Reading an antibody interface on a Staphylococcaceae N-acetyltransferase

The starting design is an antibody Fv that sits across the strands and adjoining loops of an N-acetyltransferase from Staphylococcaceae. All structures here are computed, and each effect on binding is a judgement drawn from a prediction model's assessment of the interface, not a measurement.

Target sequence: MVEVKHSNHKFYVGESEDHVDAYMSYVPSGKQRIIIDHTEVGESLQGQGVGKQLVKAAVEYARENDLKILATCPFAKGVLEKTTEYHDVYQK

Starting design: VH: QVQLVQSGAEVKKPGASVKVSCKAFGYTFTTYWMHWVRQAPGQGLEWVGWIFPKFGTIRYAQKFQGRVTMTRDTSISTAYMELSRLRSDDTAVYYCARPGSPYSPRILAYWGQGTMVTVSS VL: DIQMTQSPSSVSASVGDRVTIACQASQSLLKSLNWYQQRPGKAPQLLIYKASTLQSGVPSRFSGSGSGTDFTLTINSLQPEDFATYYCQQGYTQDLTFGGGTKLEIK

This is the structural model for those sequences.
Amino acid sequence: MVEVKHSNHKFYVGESEDHVDAYMSYVPSGKQRIIIDHTEVGESLQGQGVGKQLVKAAVEYARENDLKILATCPFAKGVLEKTTEYHDVYQK
Amino acid sequence: QVQLVQSGAEVKKPGASVKVSCKAFGYTFTTYWMHWVRQAPGQGLEWVGWIFPKFGTIRYAQKFQGRVTMTRDTSISTAYMELSRLRSDDTAVYYCARPGSPYSPRILAYWGQGTMVTVSS
Amino acid sequence: DIQMTQSPSSVSASVGDRVTIACQASQSLLKSLNWYQQRPGKAPQLLIYKASTLQSGVPSRFSGSGSGTDFTLTINSLQPEDFATYYCQQGYTQDLTFGGGTKLEIK
């Protein structure tokens, strides 16, 4: 299990912002929406469900801040579409 | 085929504004990010900003914040970049550039031909 | 802001040579580093993305490597059409940054 951190419009896993092993980035779009635009999981973390943990962190952030989520990133889009629990914040 | 066709060269005086257009062909304009990159004569590439046409969401490089405006007209598949209060060091070729896919917004696979903007007194 | 440093700023080489160009970032990018070629008077063209993946249509004599902060572009068996300026570009942040460029000149 890995700790997901949040800074500078990124959810990430790693020692610090300067030494990340995986991340998911987003951009604000209006006052009540973010667009997840990229997900990258380093080779050392592949196959460990880190990408899904990054999506979960984004969903929790959106709930806490009254935001909707759009995704152009195919990984994030796929997870959001298939996880009906997240549809309170996912904007198709 | 994917093609980005930019407006023609411009000559401006200091203090004026310029608006460069980039018309997109061969793909769904609204689903791909559009970037603007400039290059002063003999110099390197400098990112100016991007727009996501579906919503008009923008991000500008800090250097241009307050002087640049990026817009689009989705009915004619055209992106625009306007730079105001021009100075001589704004003389550059301005490129529009599109990612290779909607899913990789920061990998610039397709470039317009460039628009030379010359700012001189 | 992420600083991107390319070295060397220029290099002279002959057809058939092997050339290596370096790009260093001020913080880790993972593999979010792209390379572009710009021939005189032309728009840049994407060569390599995600540090090591060749763009479609790019000759196999081009290769990229690296991760984190240190990246290289290698051209094996230099051809006349390879004399151009090469730029790295980070795609880790929403604010894209290019390196200063490396001009490859014929010796």
């Amino acid at each position: 299990m890995v700790e997901v951190k949040h800074s500078n419009h990124k959810f990430y896993v790693g020692e610090s912002e300067d030494h990340v092993d995986a991340y998911m980035s987003y951009v604000p779009s209006g006052k009540q929406r973010i667009i997840i635009d990229h997900t990258e999981v380093g080779e050392s973390l592949q196959g460990q469900g880190v990408g899904k943990q990054l999506v979960k962190a984004a969903v929790e952030y959106a709930r806490e801040n009254d935001l909707k989520i759009l995704a152009t990133c195919p990984f994030a889009k796929g997870v959001l579409e298939k996880t009906t629990e997240y549809h309170d914040v996912y904007q198709k | 085929q994917v093609q980005l066709v930019q407006s023609g060269a411009e000559v401006k005086k200091p203090g004026a504004s310029v608006k460069v257009s980039c018309k997109a062909f061969g793909y769904t304009f609204t689903t791909y990010w559009m970037h603007w990159v400039r290059q002063a004569p003999g110099q390197g590439l400098e990112w100016v900003g991007w727009i996501f046409p579906k919503f008009g969401t923008i991000r500008y490089a800090q250097k241009f914040q307050g002087r640049v405006t990026m817009t689009r007209d989705t009915s004619i598949s055209t992106a625009y970049m306007e730079l105001s209060r021009l100075r001589s060091d704004d003389t550059a070729v301005y490129y529009c550039a599109r990612p290779g896919s909607p899913y990789s917004p920061r990998i610039l696979a397709y470039w317009g031909q460039g628009t030379m903007v010359t700012v001189s007194s | 802001d992420i600083q991107m440093t390319q070295s060397p700023s220029s290099v002279s080489a002959s057809v058939g040579d092997r050339v290596t160009i370096a790009c260093q970032a001020s913080q880790s990018l993972l593999k979010s580093l792209n390379w572009y070629q710009q021939r005189p008077g032309k728009a840049p063209q994407l060569l390599i993305y995600k540090a090591s993946t060749l763009q479609s249509g790019v000759p196999s004599r081009f290769s990229g490597s690296g991760s984190g902060t240190d990246f290289t572009l290698t051209i094996n068996s230099l051809q006349p059409e390879d004399f151009a300026t090469y730029y790295c570009q980070q795609g880790y942040t929403q604010d894209l940054t290019f390196g200063g460029g490396t001009k490859l000149e014929i010796k």

Binder residues carry H: for the heavy chain or L: for the light chain, and unprefixed residues belong to the target. Numbering is sequential along each chain and follows no antibody scheme.

On the heavy side, H:Trp33, H:Trp50, H:Phe52 and H:Phe55 cover a largely nonpolar patch around Val27 and Ile35. In CDR-H3, H:Tyr103 lies against Thr72, Cys73 and Pro74, while H:Arg106 forms a salt bridge with Asp37. The light chain gathers around Val20, Tyr23 and Glu40. This design is the initial running best.

Variant 1 combines H:p.Phe52Leu and L:p.Leu30Tyr. The phenylalanine rests on Ile35 and Thr72, and the leucine nestles against Glu40 and the stretch from Val20 to Tyr23. The result is expected to be a weaker binder. It cannot be placed reliably on the target, so its contacts offer no explanation.

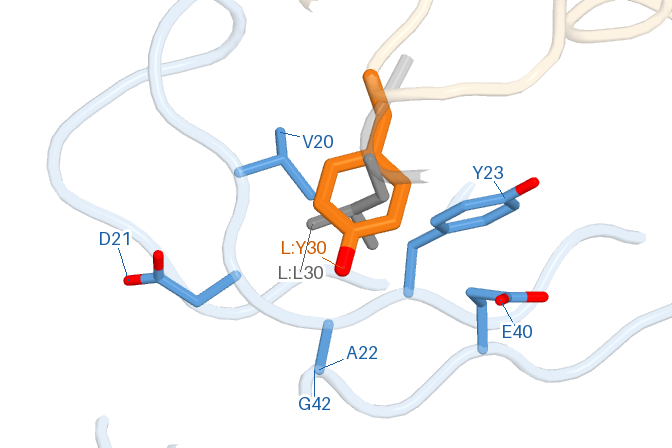
L:p.Leu30Tyr beside Val20, Tyr23 and Glu40, with the old side chain gray, the new one orange and target residues blue. Here and below, any dashes link polar atoms that lie close in one sampled model; some don't hold up in repeat predictions, and the text doesn't count them.

Variant 2 pairs H:p.Phe55Gln with H:p.Pro102Met. H:Phe55 covers Arg33, Ile35 and Leu70, whereas H:Pro102 only grazes Thr72. A weaker binder is expected, and its position is uncertain. A polar amide may suit the greasy surface around Ile35 poorly, though removing a proline could also loosen CDR-H3.

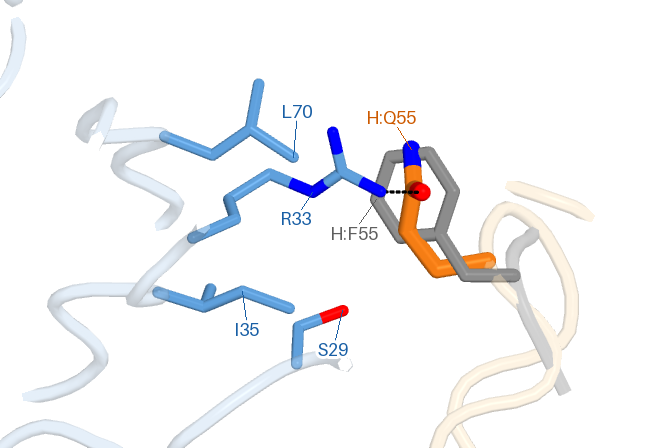
H:p.Phe55Gln with Ser29, Arg33, Ile35 and Leu70.

Variant 3 carries H:p.Arg106Ser and L:p.Tyr92Leu. The arginine bonds to Ser25 as well as Asp37, and the tyrosine lies against Lys10, Val20 and Tyr23. This pair is expected to make a weaker binder, with no dependable pose. Serine is short and uncharged, so loss of the salt bridge is a plausible cause, although it is not tested alone.

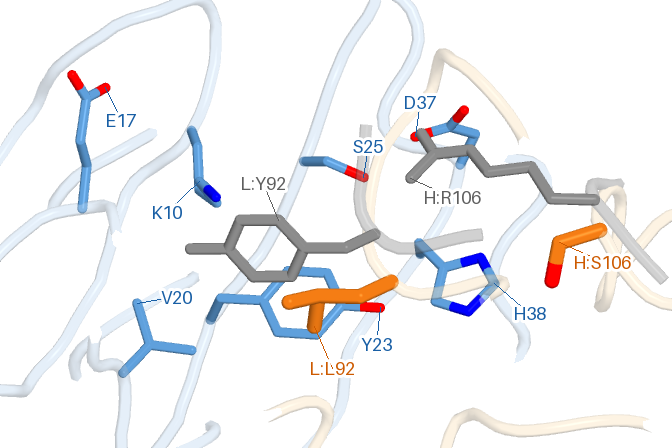
L:p.Tyr92Leu and H:p.Arg106Ser among Lys10, Val20, Tyr23, Ser25 and Asp37.

Variant 4 enlarges two rings through H:p.Phe55Tyr and H:p.Tyr103Trp. The first originally touches Arg33, Ile35 and Leu70, and the second Thr72, Cys73 and Pro74. The expectation is a weaker binder. No clear arrangement emerges, and crowding at either site is only a possibility.

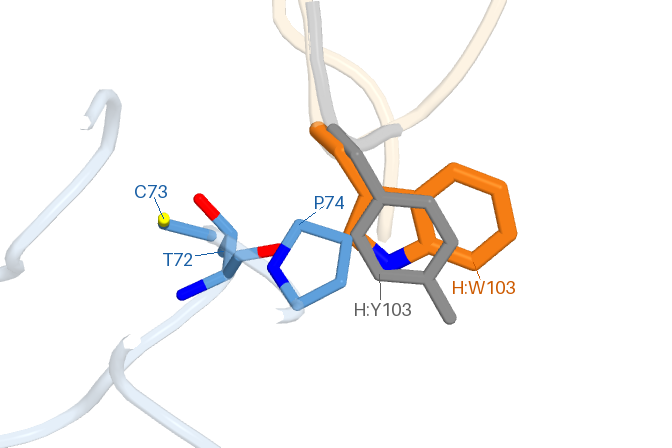
H:p.Tyr103Trp next to Thr72, Cys73 and Pro74.

Variant 5 makes one replacement, H:p.Phe52Tyr, in the ring that rests on Ile35 and Thr72. It is expected to be a weaker binder. Its contacts are unresolved, but the only chemical difference is a hydroxyl, which may lack room or a hydrogen-bond partner here. Burying a polar group is costly unless something replaces its bonds to water.

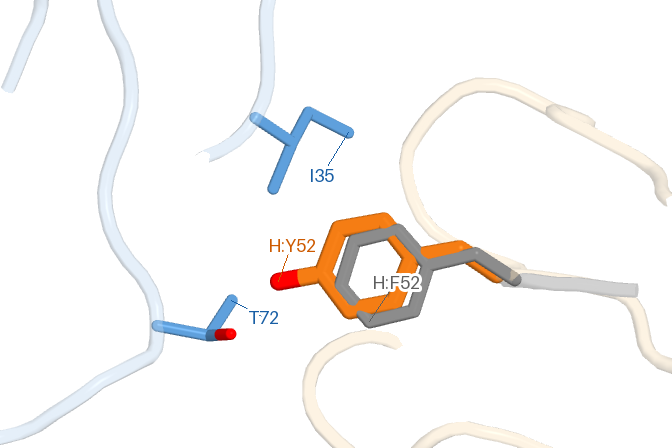
H:p.Phe52Tyr with Ile35 and Thr72.

Variant 6 joins H:p.Thr57Leu to H:p.Tyr103Ile. The threonine touches and hydrogen-bonds to Ser29, while the tyrosine spans Thr72 to Pro74. The variant is expected to be a weaker binder and has no trustworthy placement. Leucine lacks threonine's hydroxyl, which may account for part of the loss.

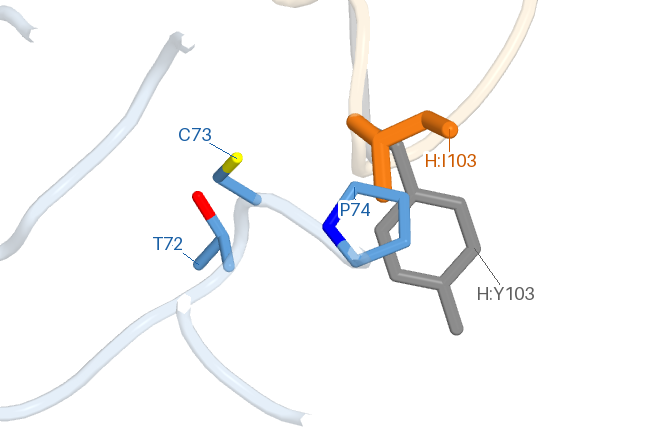
H:p.Tyr103Ile laid onto the earlier design's pose, near Thr72, Cys73 and Pro74.

Variant 7 introduces H:p.Tyr103Phe, facing Thr72 to Pro74, and L:p.Gln27Asp, where the glutamine touches Asp18. Here too a weaker binder is expected. The geometry is uncertain, but a new negative charge near Asp18 could be repelled, so the missing tyrosine hydroxyl need not be responsible.

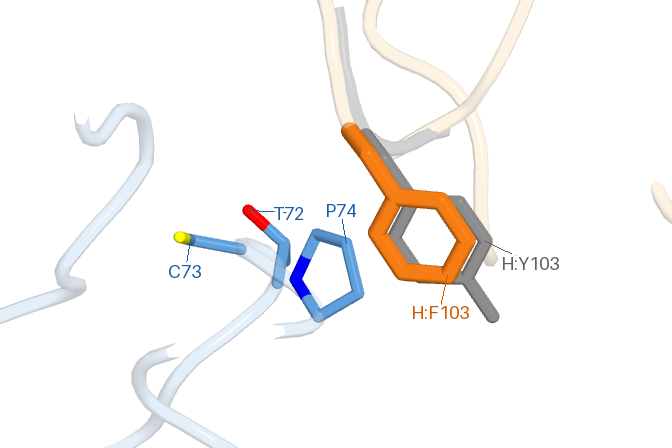
H:p.Tyr103Phe beside Thr72, Cys73 and Pro74.

Variant 8, still built on the starting design, combines H:p.Phe55Leu and L:p.Tyr92His. The phenylalanine covers Arg33, Ile35 and Leu70, and the tyrosine meets Lys10, Val20 and Tyr23. It is expected to be a much stronger binder, and both replacements enter the running best.

H:Leu55 retains Arg33 and Ile35. L:His92 stays against Tyr23 and forms hydrogen bonds to Lys10 and Tyr23, plus a backbone hydrogen bond to the latter. Elsewhere, H:Arg106 reaches His38, while contact lapses between H:Trp33 and Val27, H:Tyr103 and Thr72, and H:Pro105 and Asp37. The smaller side chains may let the surfaces settle together, but neither can take the credit alone.

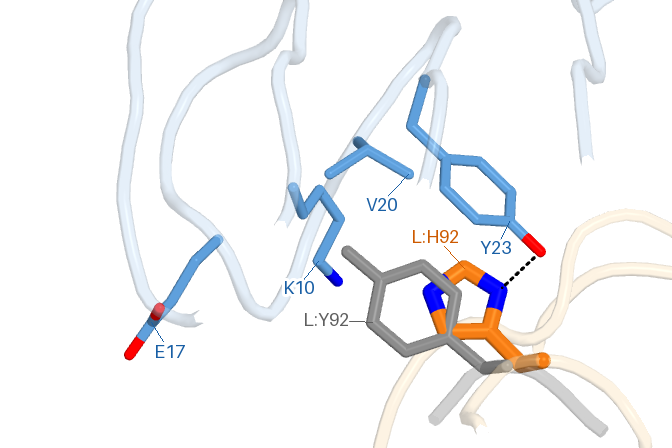
L:p.Tyr92His among Lys10, Glu17, Val20 and Tyr23.

Variant 9 tests L:p.Leu30His, at a leucine now touching Val20, Asp21, Tyr23 and Glu40. A much weaker binder is expected, with no reliable pose. This single replacement suggests that the site prefers a branched, nonpolar side chain to a flat, polar ring, despite the acidic residues nearby.

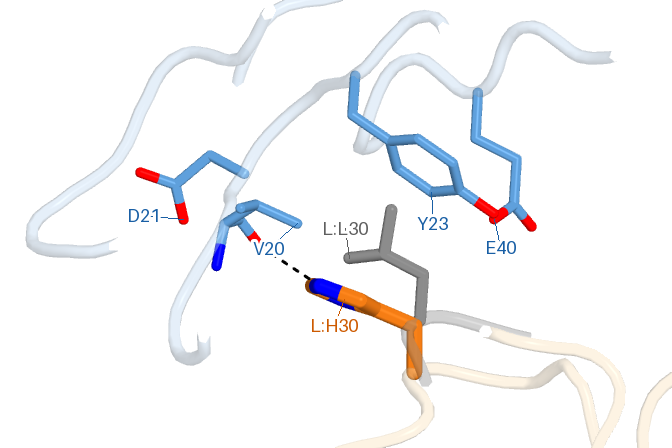
L:p.Leu30His with Val20, Asp21, Tyr23 and Glu40.

Variant 10 carries H:p.Ile58Thr and H:p.Tyr103Gly. The isoleucine has no consistent contact with the target, and the tyrosine now rests only on Pro74. The pair is expected to give a stronger binder, and both are carried forward. H:Thr58 likewise makes no lasting contact, and H:Gly103 merely brushes Asp37, Thr72, Cys73 and Pro74. These contacts do not explain the gain. Glycine might let the loop relax, or the threonine might act indirectly.

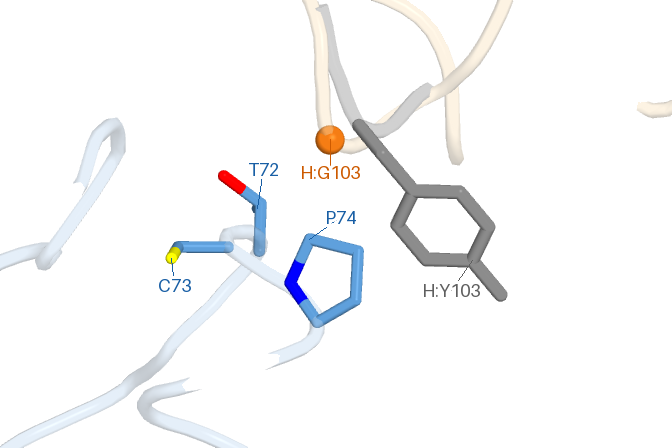
H:p.Tyr103Gly next to Thr72, Cys73 and Pro74.

Variant 11 pairs H:p.Thr57Val with L:p.Lys31Ser. The threonine hydrogen-bonds to Ser29, and the lysine has a backbone hydrogen bond to Glu40. The outcome is an expected weaker binder. L:Ser31 preserves the backbone bond, but H:Val57 touches Ser29 without bonding, and L:His92 loses a hydrogen bond to Tyr23. Since valine nearly matches threonine in shape, the missing hydroxyl is a reasonable suspect, though the lysine's charge is gone too.

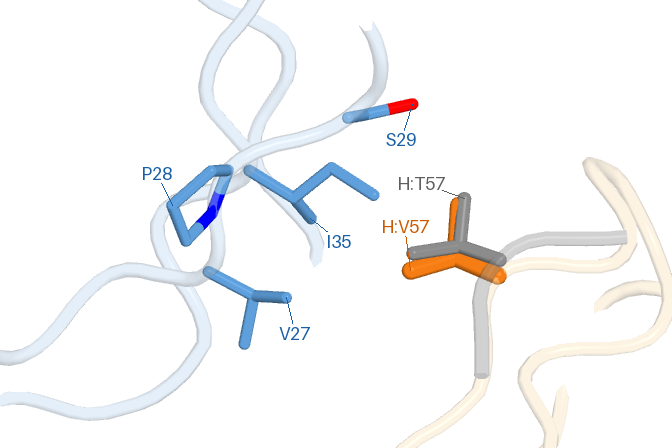
H:p.Thr57Val near Val27, Pro28, Ser29 and Ile35.

Variant 12 introduces H:p.Thr57Tyr and H:p.Arg106Tyr. The threonine bonds to Ser29, while the arginine engages Ser25, Asp37 and His38. This is expected to be a far weaker binder. H:Tyr57 lies on Pro28 and Ser29 without the hydrogen bond. H:Tyr106 touches and hydrogen-bonds to Asp37 but gives up Ser25, His38 and the salt bridge. Aromatic bulk seems a poor substitute for the polar interactions lost.

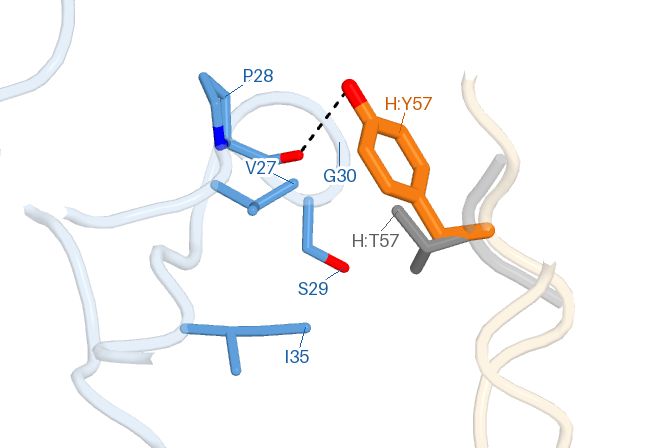
H:p.Thr57Tyr beside Val27, Pro28, Ser29 and Gly30.

Variant 13 combines H:p.Arg106Gly, at the same arginine, with L:p.Leu30Lys, at the leucine among Val20, Asp21, Tyr23 and Glu40. The expectation is a much weaker binder, whose placement remains unsettled. Glycine cannot form the salt bridge, and lysine brings charge to a site filled by hydrocarbon, so either could be costly.

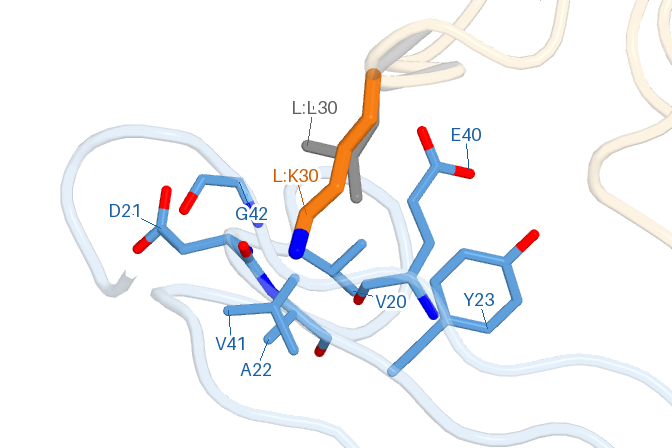
L:p.Leu30Lys laid onto the earlier design's pose, with Val20, Asp21, Tyr23 and Glu40.

Variant 14 alters CDR-L3 through L:p.His92Phe and L:p.Gln94His. The histidine bonds to Lys10 and Tyr23, and the glutamine touches Val27 and bonds to the Tyr26 backbone. It is expected to be a comparable binder, and the running best stands. L:Phe92 packs against Lys10, Val20 and Tyr23, while L:His94 keeps the glutamine's contacts and adds a hydrogen bond to Asp37. A backbone hydrogen bond appears between H:Gly103 and His38 as the one between L:Lys31 and Glu40 disappears. Gains and losses may roughly cancel.

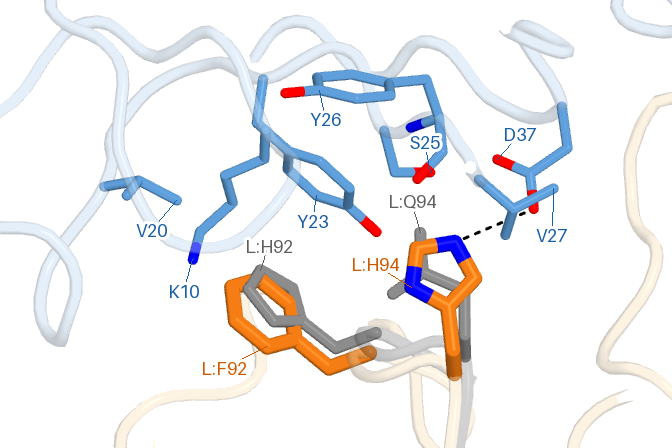
L:p.Gln94His and L:p.His92Phe among Lys10, Tyr23, Tyr26, Val27 and Asp37.

Variant 15 tests H:p.Pro105Met, at a proline that touches Asp37 in the running best. A stronger binder is expected, and the replacement is kept. H:Met105 still rests on Asp37, but H:Arg106 gains a hydrogen bond to Tyr23, and L:Gln94 now touches and bonds to Asp37. L:His92 loses its bonds to Lys10 and Tyr23, apart from the backbone one. Releasing proline's constraint may allow a more favorable polar network around Asp37.

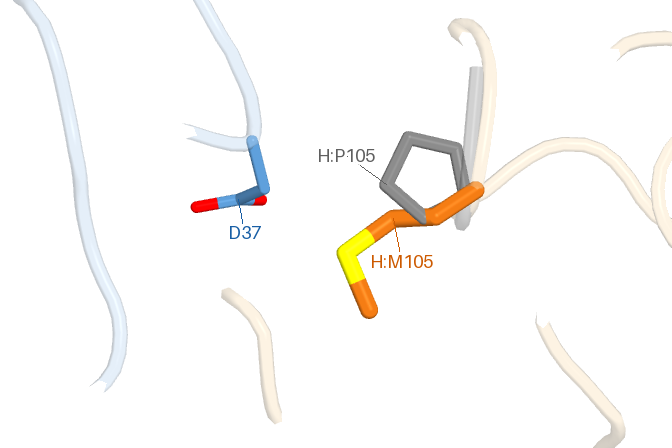
H:p.Pro105Met beside Asp37.

Variant 16 makes L:p.Gln94His alone. The glutamine lies against Val27 and Asp37 and hydrogen-bonds to Asp37 and the Tyr26 backbone. The result is expected to be a similar binder and is not adopted. L:His94 keeps the Val27 contact and the Asp37 bond but loses the bond to Tyr26, which suggests that either polar side chain can serve here.

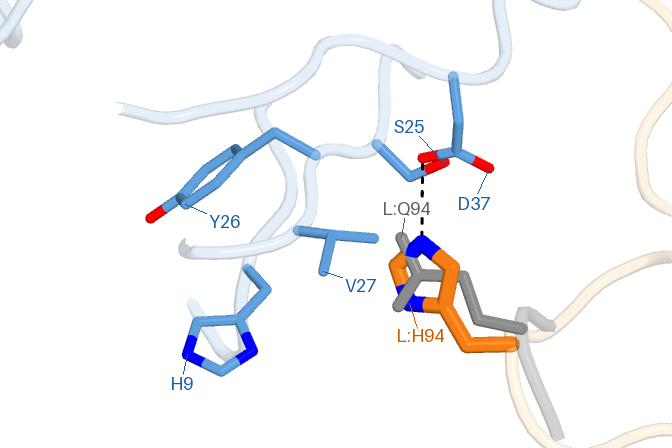
L:p.Gln94His with Tyr26, Val27 and Asp37.

Variant 17 joins H:p.Arg59Lys to L:p.Leu30Tyr. The arginine only skims His9, while the leucine meets Asp21, Tyr23 and Glu40. Together they are expected to yield a weaker binder. H:Lys59 has no persistent contact. L:Tyr30 touches Val20 and Glu40 and bonds to the Val20 backbone, but leaves Asp21 and Tyr23. L:Gln27 also loses Asp18, and L:Lys31 its bond to Glu40. The larger ring may displace CDR-L1, costing more than the new hydrogen bond returns.

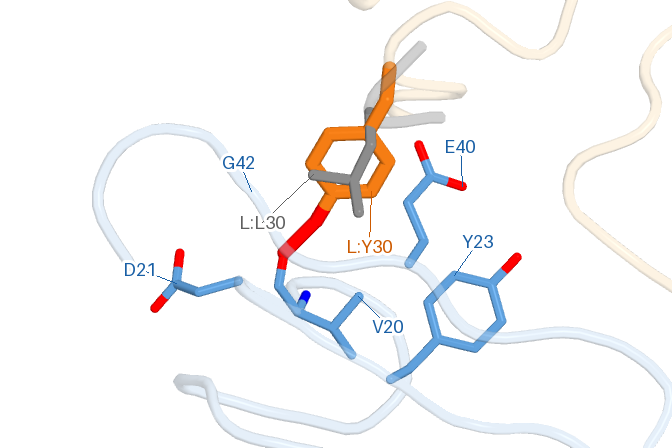
L:p.Leu30Tyr near Val20, Asp21, Tyr23 and Glu40.

Variant 18 restores two starting residues with H:p.Gly103Tyr and L:p.His92Tyr. The glycine grazes Asp37 and Thr72 to Pro74, and the histidine rests on Tyr23 with a backbone hydrogen bond. This is expected to be a much weaker binder. H:Tyr103 meets Pro74, and L:Tyr92 keeps the histidine's contacts and adds Val20, yet L:Leu30 loses Asp21 and L:Lys31 its bond to Glu40. Extra bulk at one or both sites may disturb how CDR-L1 sits.

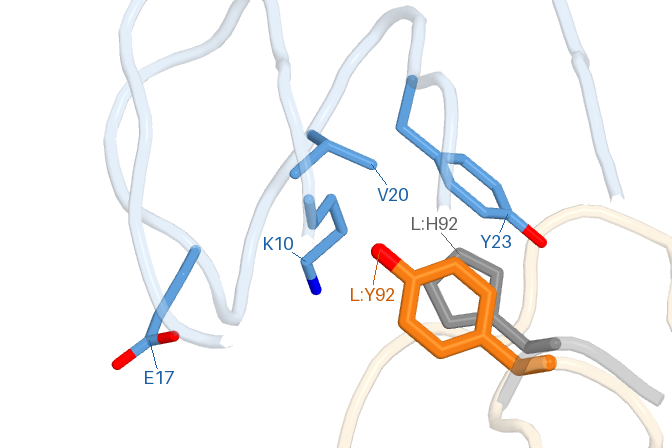
L:p.His92Tyr among Lys10, Glu17, Val20 and Tyr23.

The overall best is variant 15, carrying H:p.Phe55Leu, H:p.Ile58Thr, H:p.Tyr103Gly, H:p.Pro105Met and L:p.Tyr92His. Its interface is predicted with confidence, and it is expected to be a much stronger binder than the starting design.

Final design: VH: QVQLVQSGAEVKKPGASVKVSCKAFGYTFTTYWMHWVRQAPGQGLEWVGWIFPKLGTTRYAQKFQGRVTMTRDTSISTAYMELSRLRSDDTAVYYCARPGSPGSMRILAYWGQGTMVTVSS VL: DIQMTQSPSSVSASVGDRVTIACQASQSLLKSLNWYQQRPGKAPQLLIYKASTLQSGVPSRFSGSGSGTDFTLTINSLQPEDFATYYCQQGHTQDLTFGGGTKLEIK

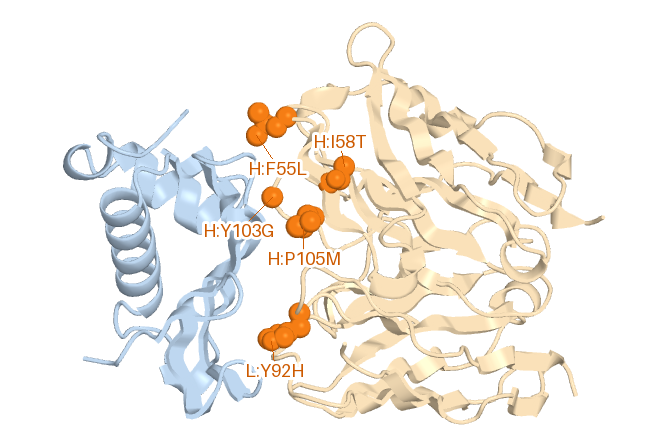
The whole final complex, with the target pale blue, the binder pale orange and side chains that differ from the start as orange spheres.

For this target, the predictions favor nonpolar cover over Val27 and Ile35, supplied by H:Trp33, H:Trp50, H:Phe52 and H:Leu55, with the small hydroxyl-bearing H:Thr57 bonding to Ser29. Around Asp37 they favor a positive charge from H:Arg106, a hydrogen-bonding glutamine or histidine at L:94, and methionine over proline at H:105. Around Tyr23 and Glu40 they favor the aliphatic L:Leu30, hydrogen bonds from L:Lys31 and L:Ser32, and a modest ring at L:92, where histidine is retained and phenylalanine appears tolerated. Glycine is favored at H:103, although the evidence there, as at H:55, H:57, H:106 and L:92, comes only from paired replacements.

The predictions argue most directly against tyrosine at H:52 and histidine at L:30. The pairs add cautions against removing H:Arg106 or the H:Thr57 hydroxyl, putting charge or bulk at L:30, and restoring tyrosine at both H:103 and L:92. A side chain that adds a contact of its own can still be disfavored when its neighbors lose theirs.